Q: The target is a PadR family transcriptional regulator from Bacillota, possibly one domain of it: MENNLQKHIPLTETMFLVLFTMLEENYGYKVSQDVEEITNGRIILGPGTLYGAINNLNKKGWIKLVNKDNSGKKVYIATDIGRELVSLEIKRMRNLVLKGEKKVKKEEDYE

The starting binder is a nanobody, numbered sequentially along its chain: QVQLVESGGGLVQAGGSLRLSCAASERTSSIDIMGWFRQAPGKEREFVAAILWKKGGPDYADSVKGRFTISRDNNKNTISLQMNSLKPEDTAVYYCAASVDVEETTDEKEYDHWGQGTQVTVSS

A model of the two together, with the target as the first chain:
């Protein structure tokens, strides 16, 4: 159950960010815009990477199609599994951040 | 309805450059992706490059990476294809294409709007 999801961690940065932007309903163009904004311009997704990530997440059952908007765009949202994976990845990263901050602070204190 | 008009084709010697443009006839607020395909005589139409229309980056076919650059100008409702280091095998009719959504960016069947095409001929 919960232990099976741990085997998918860590997520690639792209997979995490795309999945993260779909914790609320979202669609292709907006996902790319959100990723660029979240990363302050560092990550600019091209269409192949963007739609490849969406297809992969959908095949894994981590997101699902919930609607099409007025222009025919597919709208997706994270599934319960997808939401839990985001939470697990955040926990993993938080633990690394906490340990890294302690190590960097010790070095600064001696300099 | 969106109409796409290509321009900039012509004759060029191998090693030369051309810049193609594609103008959309009206607002493209519903378009998610625009790109270029090409068709050489006797061959199937093939993907060249695509770009997320409003915000986002490009994608390229392996055969043109490093030589071609796709760009967009949303104020003019245009995309462009800068083609450098042209080879005879780049000779083809180049088509501008657009779609509201795709599942496979390289599949021509997923594009809803097409231009008439512009000829590019690269001589030896």
């Amino acid at each position: 159950m919960e232990n099976n999801l741990q085997k998918h961690i860590p997520l690639t940065e792209t997979m995490f960010l795309v999945l993260f932007t779909m914790l609320e309903e979202n669609y292709g163009y907006k996902v790319s815009q959100d990723v660029e904004e979240i990363t302050n311009g560092r990550i600019i997704l091209g269409p192949g990477t963007l739609y490849g990530a969406i297809n992969n997440l959908n095949k894994k059952g981590w997101i699902k199609l919930v609607n099409k908007d007025n222009s025919g765009k597919k709208v997706y949202i994270a599934t319960d599994i997808g939401r839990e994976l985001v939470s697990l990845e955040i926990k993993r990263m938080r633990n690394l951040v906490l340990k890294g901050e302690k190590k960097v602070k010790k070095e600064e204190d001696y300099e | 309805q969106v109409q796409l008009v290509e321009s900039g084709g012509g004759l060029v010697q191998a090693g030369g450059s051309l810049r193609l443009s594609c103008a959309a006839s009206e607002r493209t607020s519903s378009i998610d992706i625009m790109g270029w395909f090409r068709q050489a005589p006797g061959k199937e139409r093939e993907f060249v490059a695509a770009i997320l229309w409003k915000k986002g980056g490009p994608d390229y076919a392996d055969s043109v990476k490093g030589r071609f650059t796709i760009s967009r100008d949303n104020n003019k409702n245009t995309i462009s294809l800068q083609m450098n280091s042209l080879k005879p095998e780049d000779t083809a009719v180049y088509y501008c294409a657009a779609s509201v959504d795709v599942e496979e960016t390289t599949d021509e069947k997923e594009y809803d709007h097409w231009g008439q095409g512009t000829q590019v001929t690269v001589s030896s």

Where do they meet?

A: The site spans the target's helical residues around Y29 and Y51, the loop at L45 and G46, and a strand carrying K73 and K74. The nanobody's CDR2 lies against Y29 and the stretch from L45 to L50, CDR1 reaches Y29, P47 and K73, and CDR3 extends from P47 and Y51 to K74. Every structure and outcome here is a computational prediction, not an assay result.

Q: The first round replaces binder residues L to F at position 52 and E to R at position 103. What happens?

A: The pair is predicted to boost binding and becomes the incumbent, the best design so far. In CDR2, L52 touches the target's P47 and L50, while F52 also reaches Y29, S32, G46 and Y51. In CDR3, R103 keeps a backbone hydrogen bond to target N55 but trades a salt bridge with K74 for a clash of like charges. The ring's broader packing is the likelier benefit, though neither replacement is isolated.

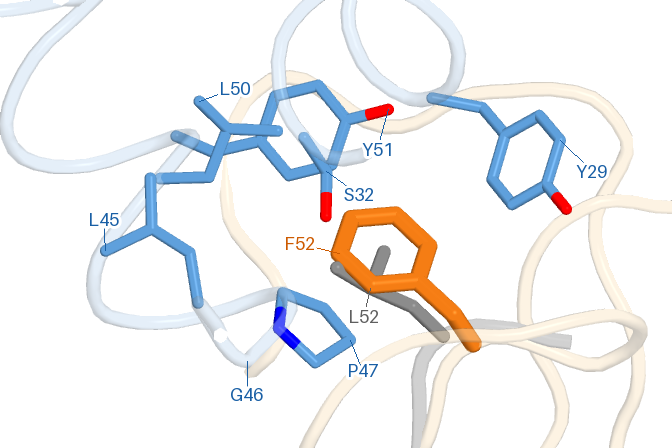
L to F at position 52 beside target Y29, P47, L50 and Y51, with the old side chain gray, the new one orange and target residues blue. Throughout, dashed lines are the polar contacts of just the one model drawn; some don't hold up in repeat predictions, and the text doesn't count them.

Q: What about F to G at position 52 with T to Y at position 105?

A: This is a far poorer predicted binder, with no reliable placement on the target. Glycine removes the ring and presumably leaves a gap, while tyrosine may be too bulky where T105 of CDR3 meets the target's P47 and G48.

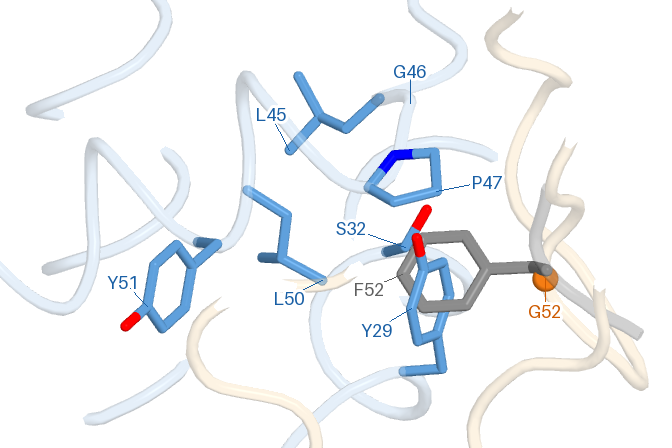
F to G at position 52, near target Y29, P47 and Y51.

Q: And K to G at position 55 with V to L at position 100?

A: By the model, it is much less likely to bind, and no convincing complex forms. Glycine cannot make the salt bridge that the incumbent's K55, in CDR2, forms with target E36. Leucine may also fit badly where V100, in CDR3, rests against target S71 and K73.

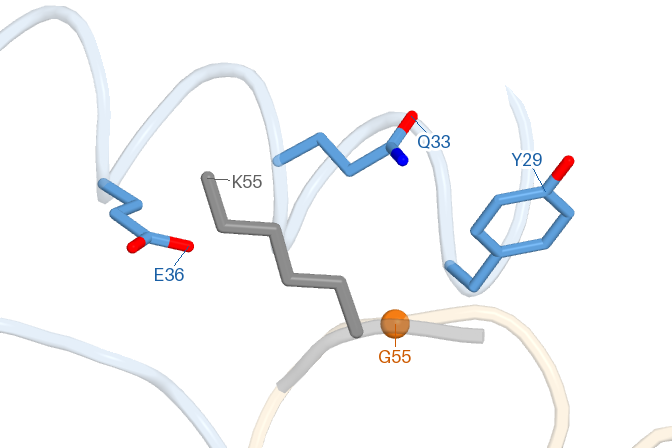
K to G at position 55, with target Y29, Q33 and E36.

Q: Next is V to Y at position 100 and V to Y at position 102.

A: These are predicted to diminish binding sharply, leaving the pose uncertain. The two CDR3 valines sit against the target's S71 and K73 and its Y51, respectively, and there may be no room for one or both rings.

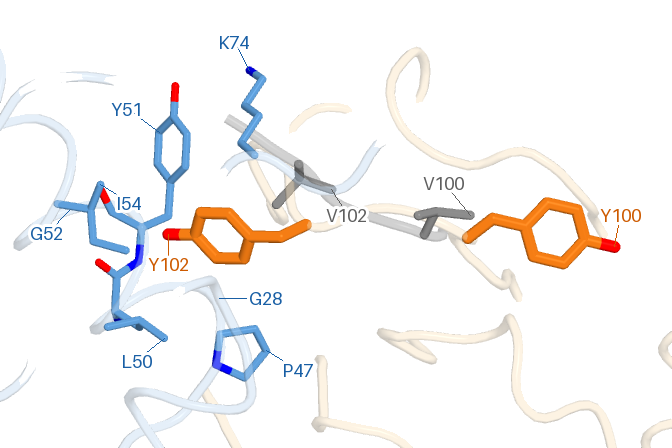
V to Y at positions 100 and 102, with target Y51, I54 and K74.

Q: How does F to L at position 52 fare with V to T at position 100?

A: It is a much poorer predicted binder, without a dependable pose. Leucine gives up the ring's reach, and threonine puts a hydroxyl where valine offers a methyl to target S71 and K73. The starting design docks with L52, which casts suspicion on threonine, although the background differs.

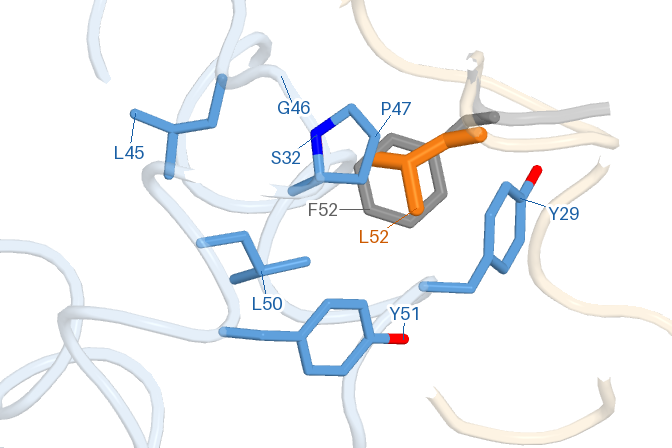
F to L at position 52, among target Y29, P47, L50 and Y51.

Q: What follows from F to I at position 52 and D to R at position 59?

A: Binding is far less likely, by the model, which cannot settle on a complex. The incumbent's D59, in CDR2, hydrogen bonds to the backbone of target G48 and T49 and to the T49 side chain. A carboxylate suits the exposed amides at a helix's start, whereas arginine is long and positive. Isoleucine also lacks the flat face of F52.

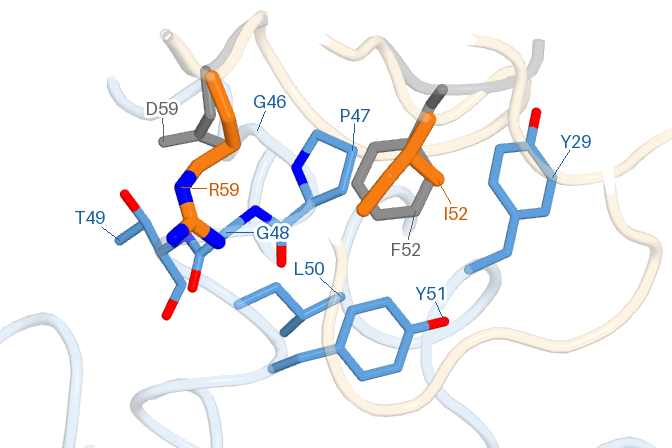
F to I at position 52 and D to R at position 59, laid onto the earlier pose near target P47, G48 and T49.

Q: Now F to M at position 52 and K to Q at position 55?

A: The result is a poorer predicted binder. M52 keeps the target's Y29, G46, P47 and L50 but misses S32 and Y51. Q55 reaches E36 with a hydrogen bond in place of the salt bridge. Elsewhere, binder D101 loses its links to Y51 and the K74 side chain. Reduced packing and lost charge pairing may both contribute.

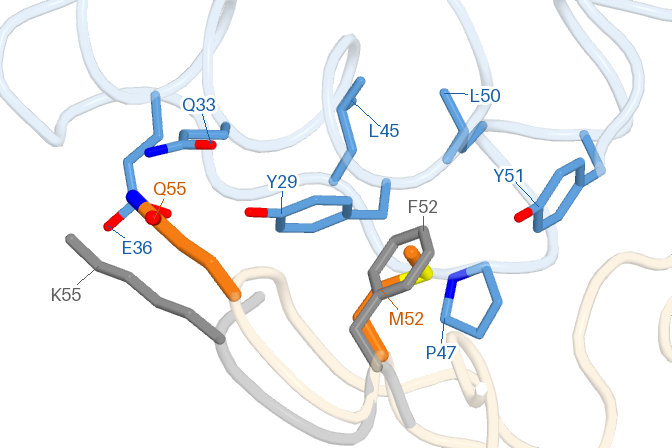
F to M at position 52 and K to Q at position 55, with target Y29, E36, P47 and Y51.

Q: Suppose A to I at position 50 accompanies K to Q at position 55.

A: That combination is predicted to diminish binding. In CDR2, I50 packs against target P47, which alanine only grazes, but Q55 again makes a neutral hydrogen bond to E36. Since both glutamine variants fall behind, the positive charge probably matters.

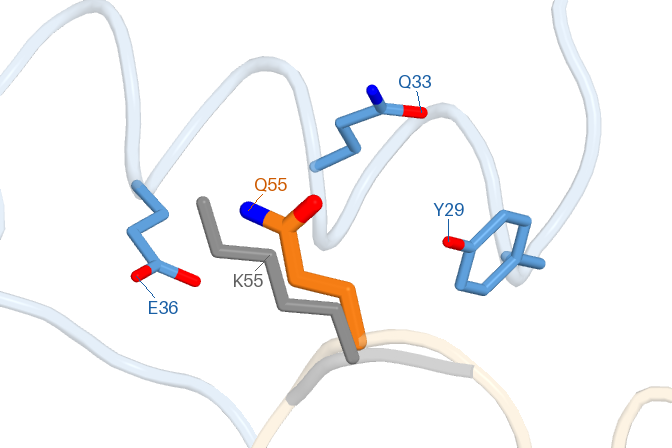
K to Q at position 55, beside target Y29, Q33 and E36.

Q: What do P to I at position 58 and E to D at position 104 do?

A: They make a better predicted binder, which takes over as incumbent. The contacts don't explain why. In CDR2, isoleucine only brushes the target's G46 and P47, as proline does, and in CDR3, D104 loses glutamate's faint touch on N55. A change in loop shape or flexibility is one possibility.

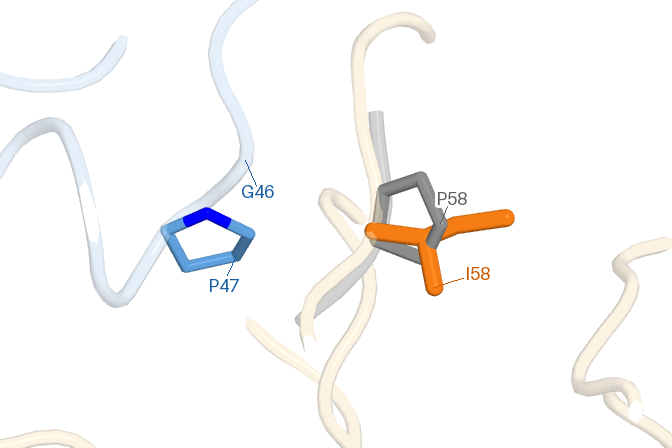
P to I at position 58, near target G46 and P47.

Q: Then S to T at position 30 with V to E at position 100?

A: This design is much less likely to bind, by the model, and has no trustworthy pose. S30, in CDR1, lies at the fringe of target S71 and K73. Glutamate might seem a natural partner for that lysine, but it replaces the compact nonpolar surface that V100 presses against it.

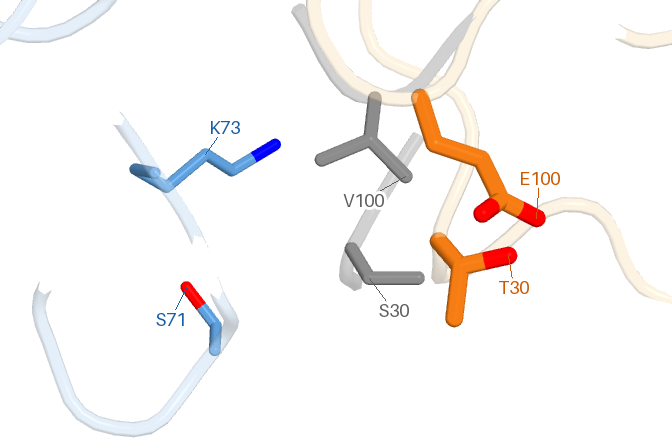
V to E at position 100 and S to T at position 30, with target S71 and K73.

Q: How about K to R at position 55 and G to R at position 57?

A: Predicted binding diminishes steeply, and the placement becomes unreliable. Arginine preserves the charge facing target E36, so suspicion falls more on position 57. There, glycine in CDR2 makes a backbone-to-backbone hydrogen bond with target L45, a close approach that a large side chain could obstruct.

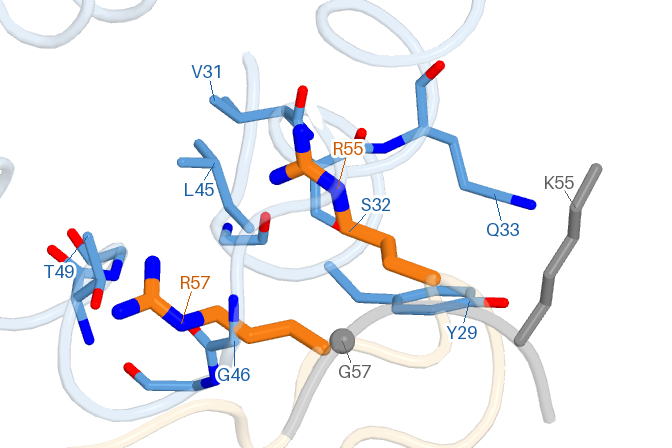
G to R at position 57 and K to R at position 55, laid onto the earlier pose near target Y29, Q33 and L45.

Q: What if S to T at position 30 comes with K to R at position 54?

A: Predicted binding is essentially unchanged, so the incumbent stays. T30 gains packing on target S71 as binder V100 loses it. R54, in CDR2, meets target Y29 more fully than lysine but approaches the positive K73. Threonine's tolerability here points to glutamate at position 100 as the trouble in their shared round.

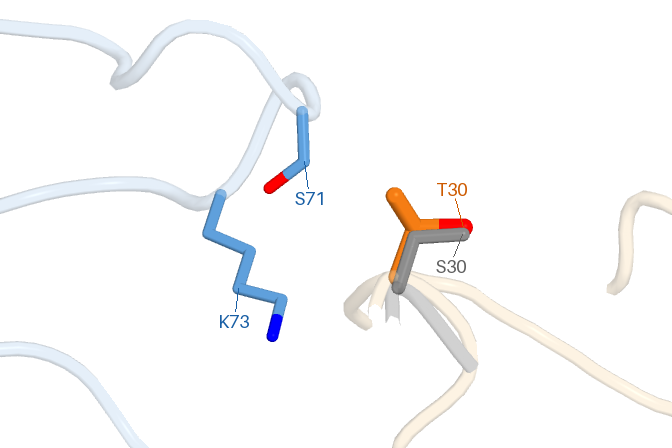
S to T at position 30, beside target S71 and K73.

Q: And G to D at position 57 with D to Y at position 59?

A: A far poorer predicted binder results, with no credible docking. Aspartate may crowd the backbone pairing with target L45, and tyrosine removes the carboxylate that engages G48 and T49. Either could unseat CDR2.

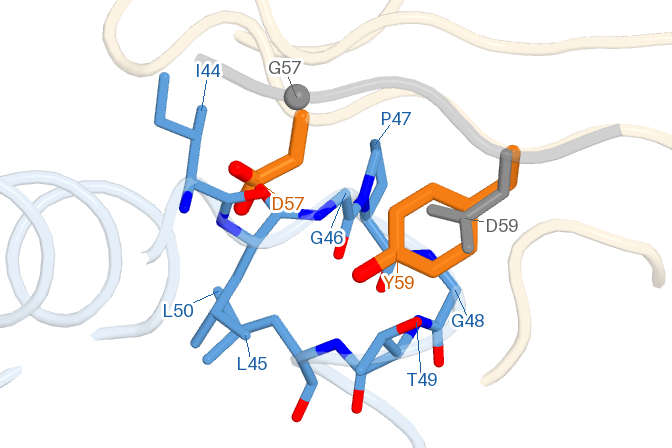
D to Y at position 59 and G to D at position 57, laid onto the earlier pose near target L45, G48 and T49.

Q: What comes of F to Y at position 52 and V to A at position 102?

A: The variant is less likely to bind, by the model. Y52 retains most of phenylalanine's contacts but loses the target's L50 and Y51, and A102 only skims the Y51 that valine packs against. The bond between binder G57 and target L45 also disappears. The added hydroxyl may shift CDR2, or alanine may leave its space underfilled.

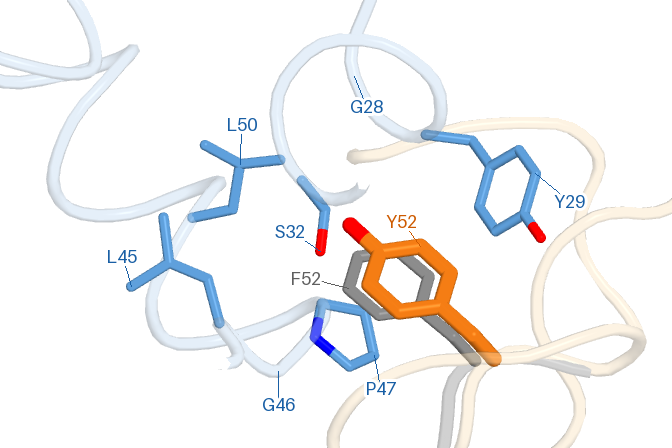
F to Y at position 52, with target Y29, S32, P47 and L50.

Q: Next, K to Y at position 55 and D to W at position 101.

A: Together they are predicted to diminish binding greatly, and no stable pose emerges. D101, in CDR3, hydrogen bonds to target Y51 and engages K74 through both its backbone and a salt bridge. Tryptophan is bulky and uncharged, and tyrosine at position 55 forfeits the other salt bridge, to target E36.

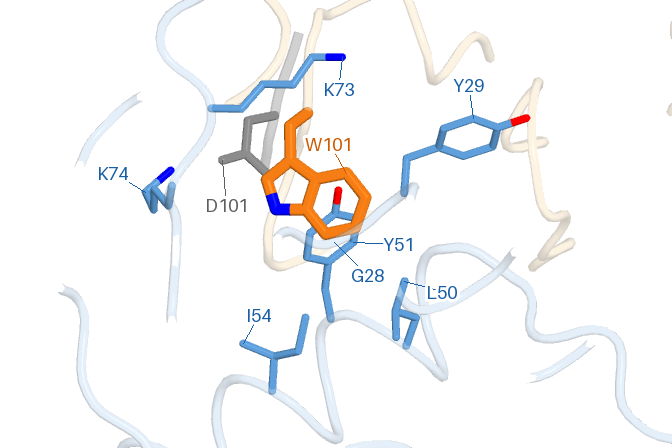
D to W at position 101, laid onto the earlier pose near target Y51, K73 and K74.

Q: What about S to M at position 99 with T to V at position 105?

A: This pair is more likely to bind, by the model, and becomes the incumbent. Neither residue at position 99, in CDR3, contacts the target steadily. V105 packs on the target's P47 and G48 as threonine does, and a methyl may suit that nonpolar surface better than a hydroxyl. Packing also shifts: binder V102 gains target G28 and L50, D104 gains Y51, and F52 lets go of L50 and Y51. CDR3 may sit more snugly, but the credit cannot be divided.

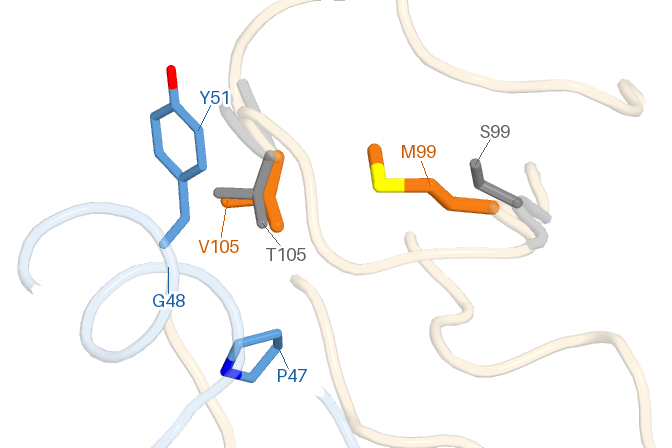
T to V at position 105 and S to M at position 99, with target P47, G48 and Y51.

Q: And S to D at position 29 with D to S at position 107?

A: It is about as good a predicted binder, and the incumbent remains. Position 29, in CDR1, hardly reaches target K73 with either side chain, and position 107, in CDR3, has no lasting contact.

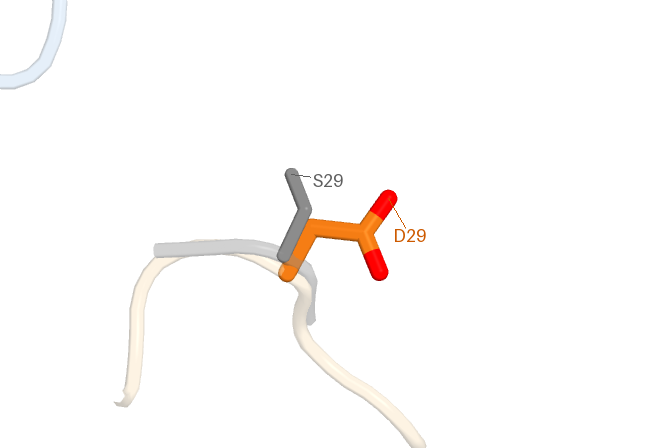
S to D at position 29, with no target residue close enough to be drawn.

Q: Which design is best overall?

A: The incumbent carrying F52, I58, M99, R103, D104 and V105 is a far better predicted binder than the start, with a confidently modelled interface. Its sequence is: QVQLVESGGGLVQAGGSLRLSCAASERTSSIDIMGWFRQAPGKEREFVAAIFWKKGGIDYADSVKGRFTISRDNNKNTISLQMNSLKPEDTAVYYCAAMVDVRDVTDEKEYDHWGQGTQVTVSS

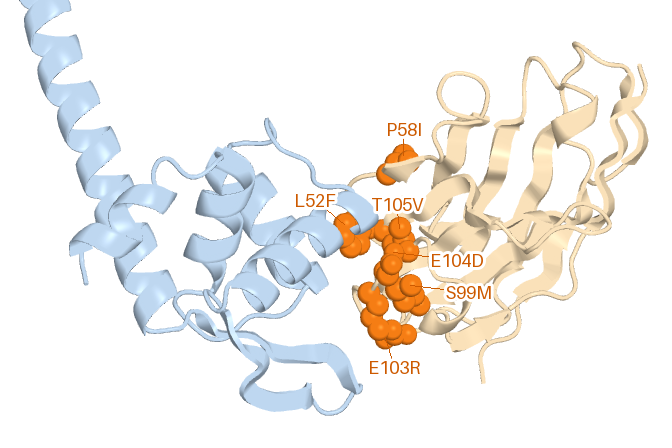
The final complex, with the target pale blue, the binder pale orange and side chains that differ from the start as orange spheres.

Q: What does this target want from a binder?

A: The predictions favor phenylalanine at position 52 against the target's Y29, S32, G46 and P47, and lysine at 55 facing E36. They favor glycine at 57 for backbone pairing with L45, aspartate at 59 for G48 and T49, and aspartate at 101 beside K73 and K74. Compact nonpolar valines suit positions 100 and 102, and apparently 105, over P47 and G48.

They disfavor bulky rings at those CDR3 positions, any tested substitute for V100, side chains at 57, and losing the charges at 55, 59 or 101. Peripheral positions 29, 30, 54 and 107 look more tolerant. Because every replacement comes paired with another, these single-position preferences remain inferences.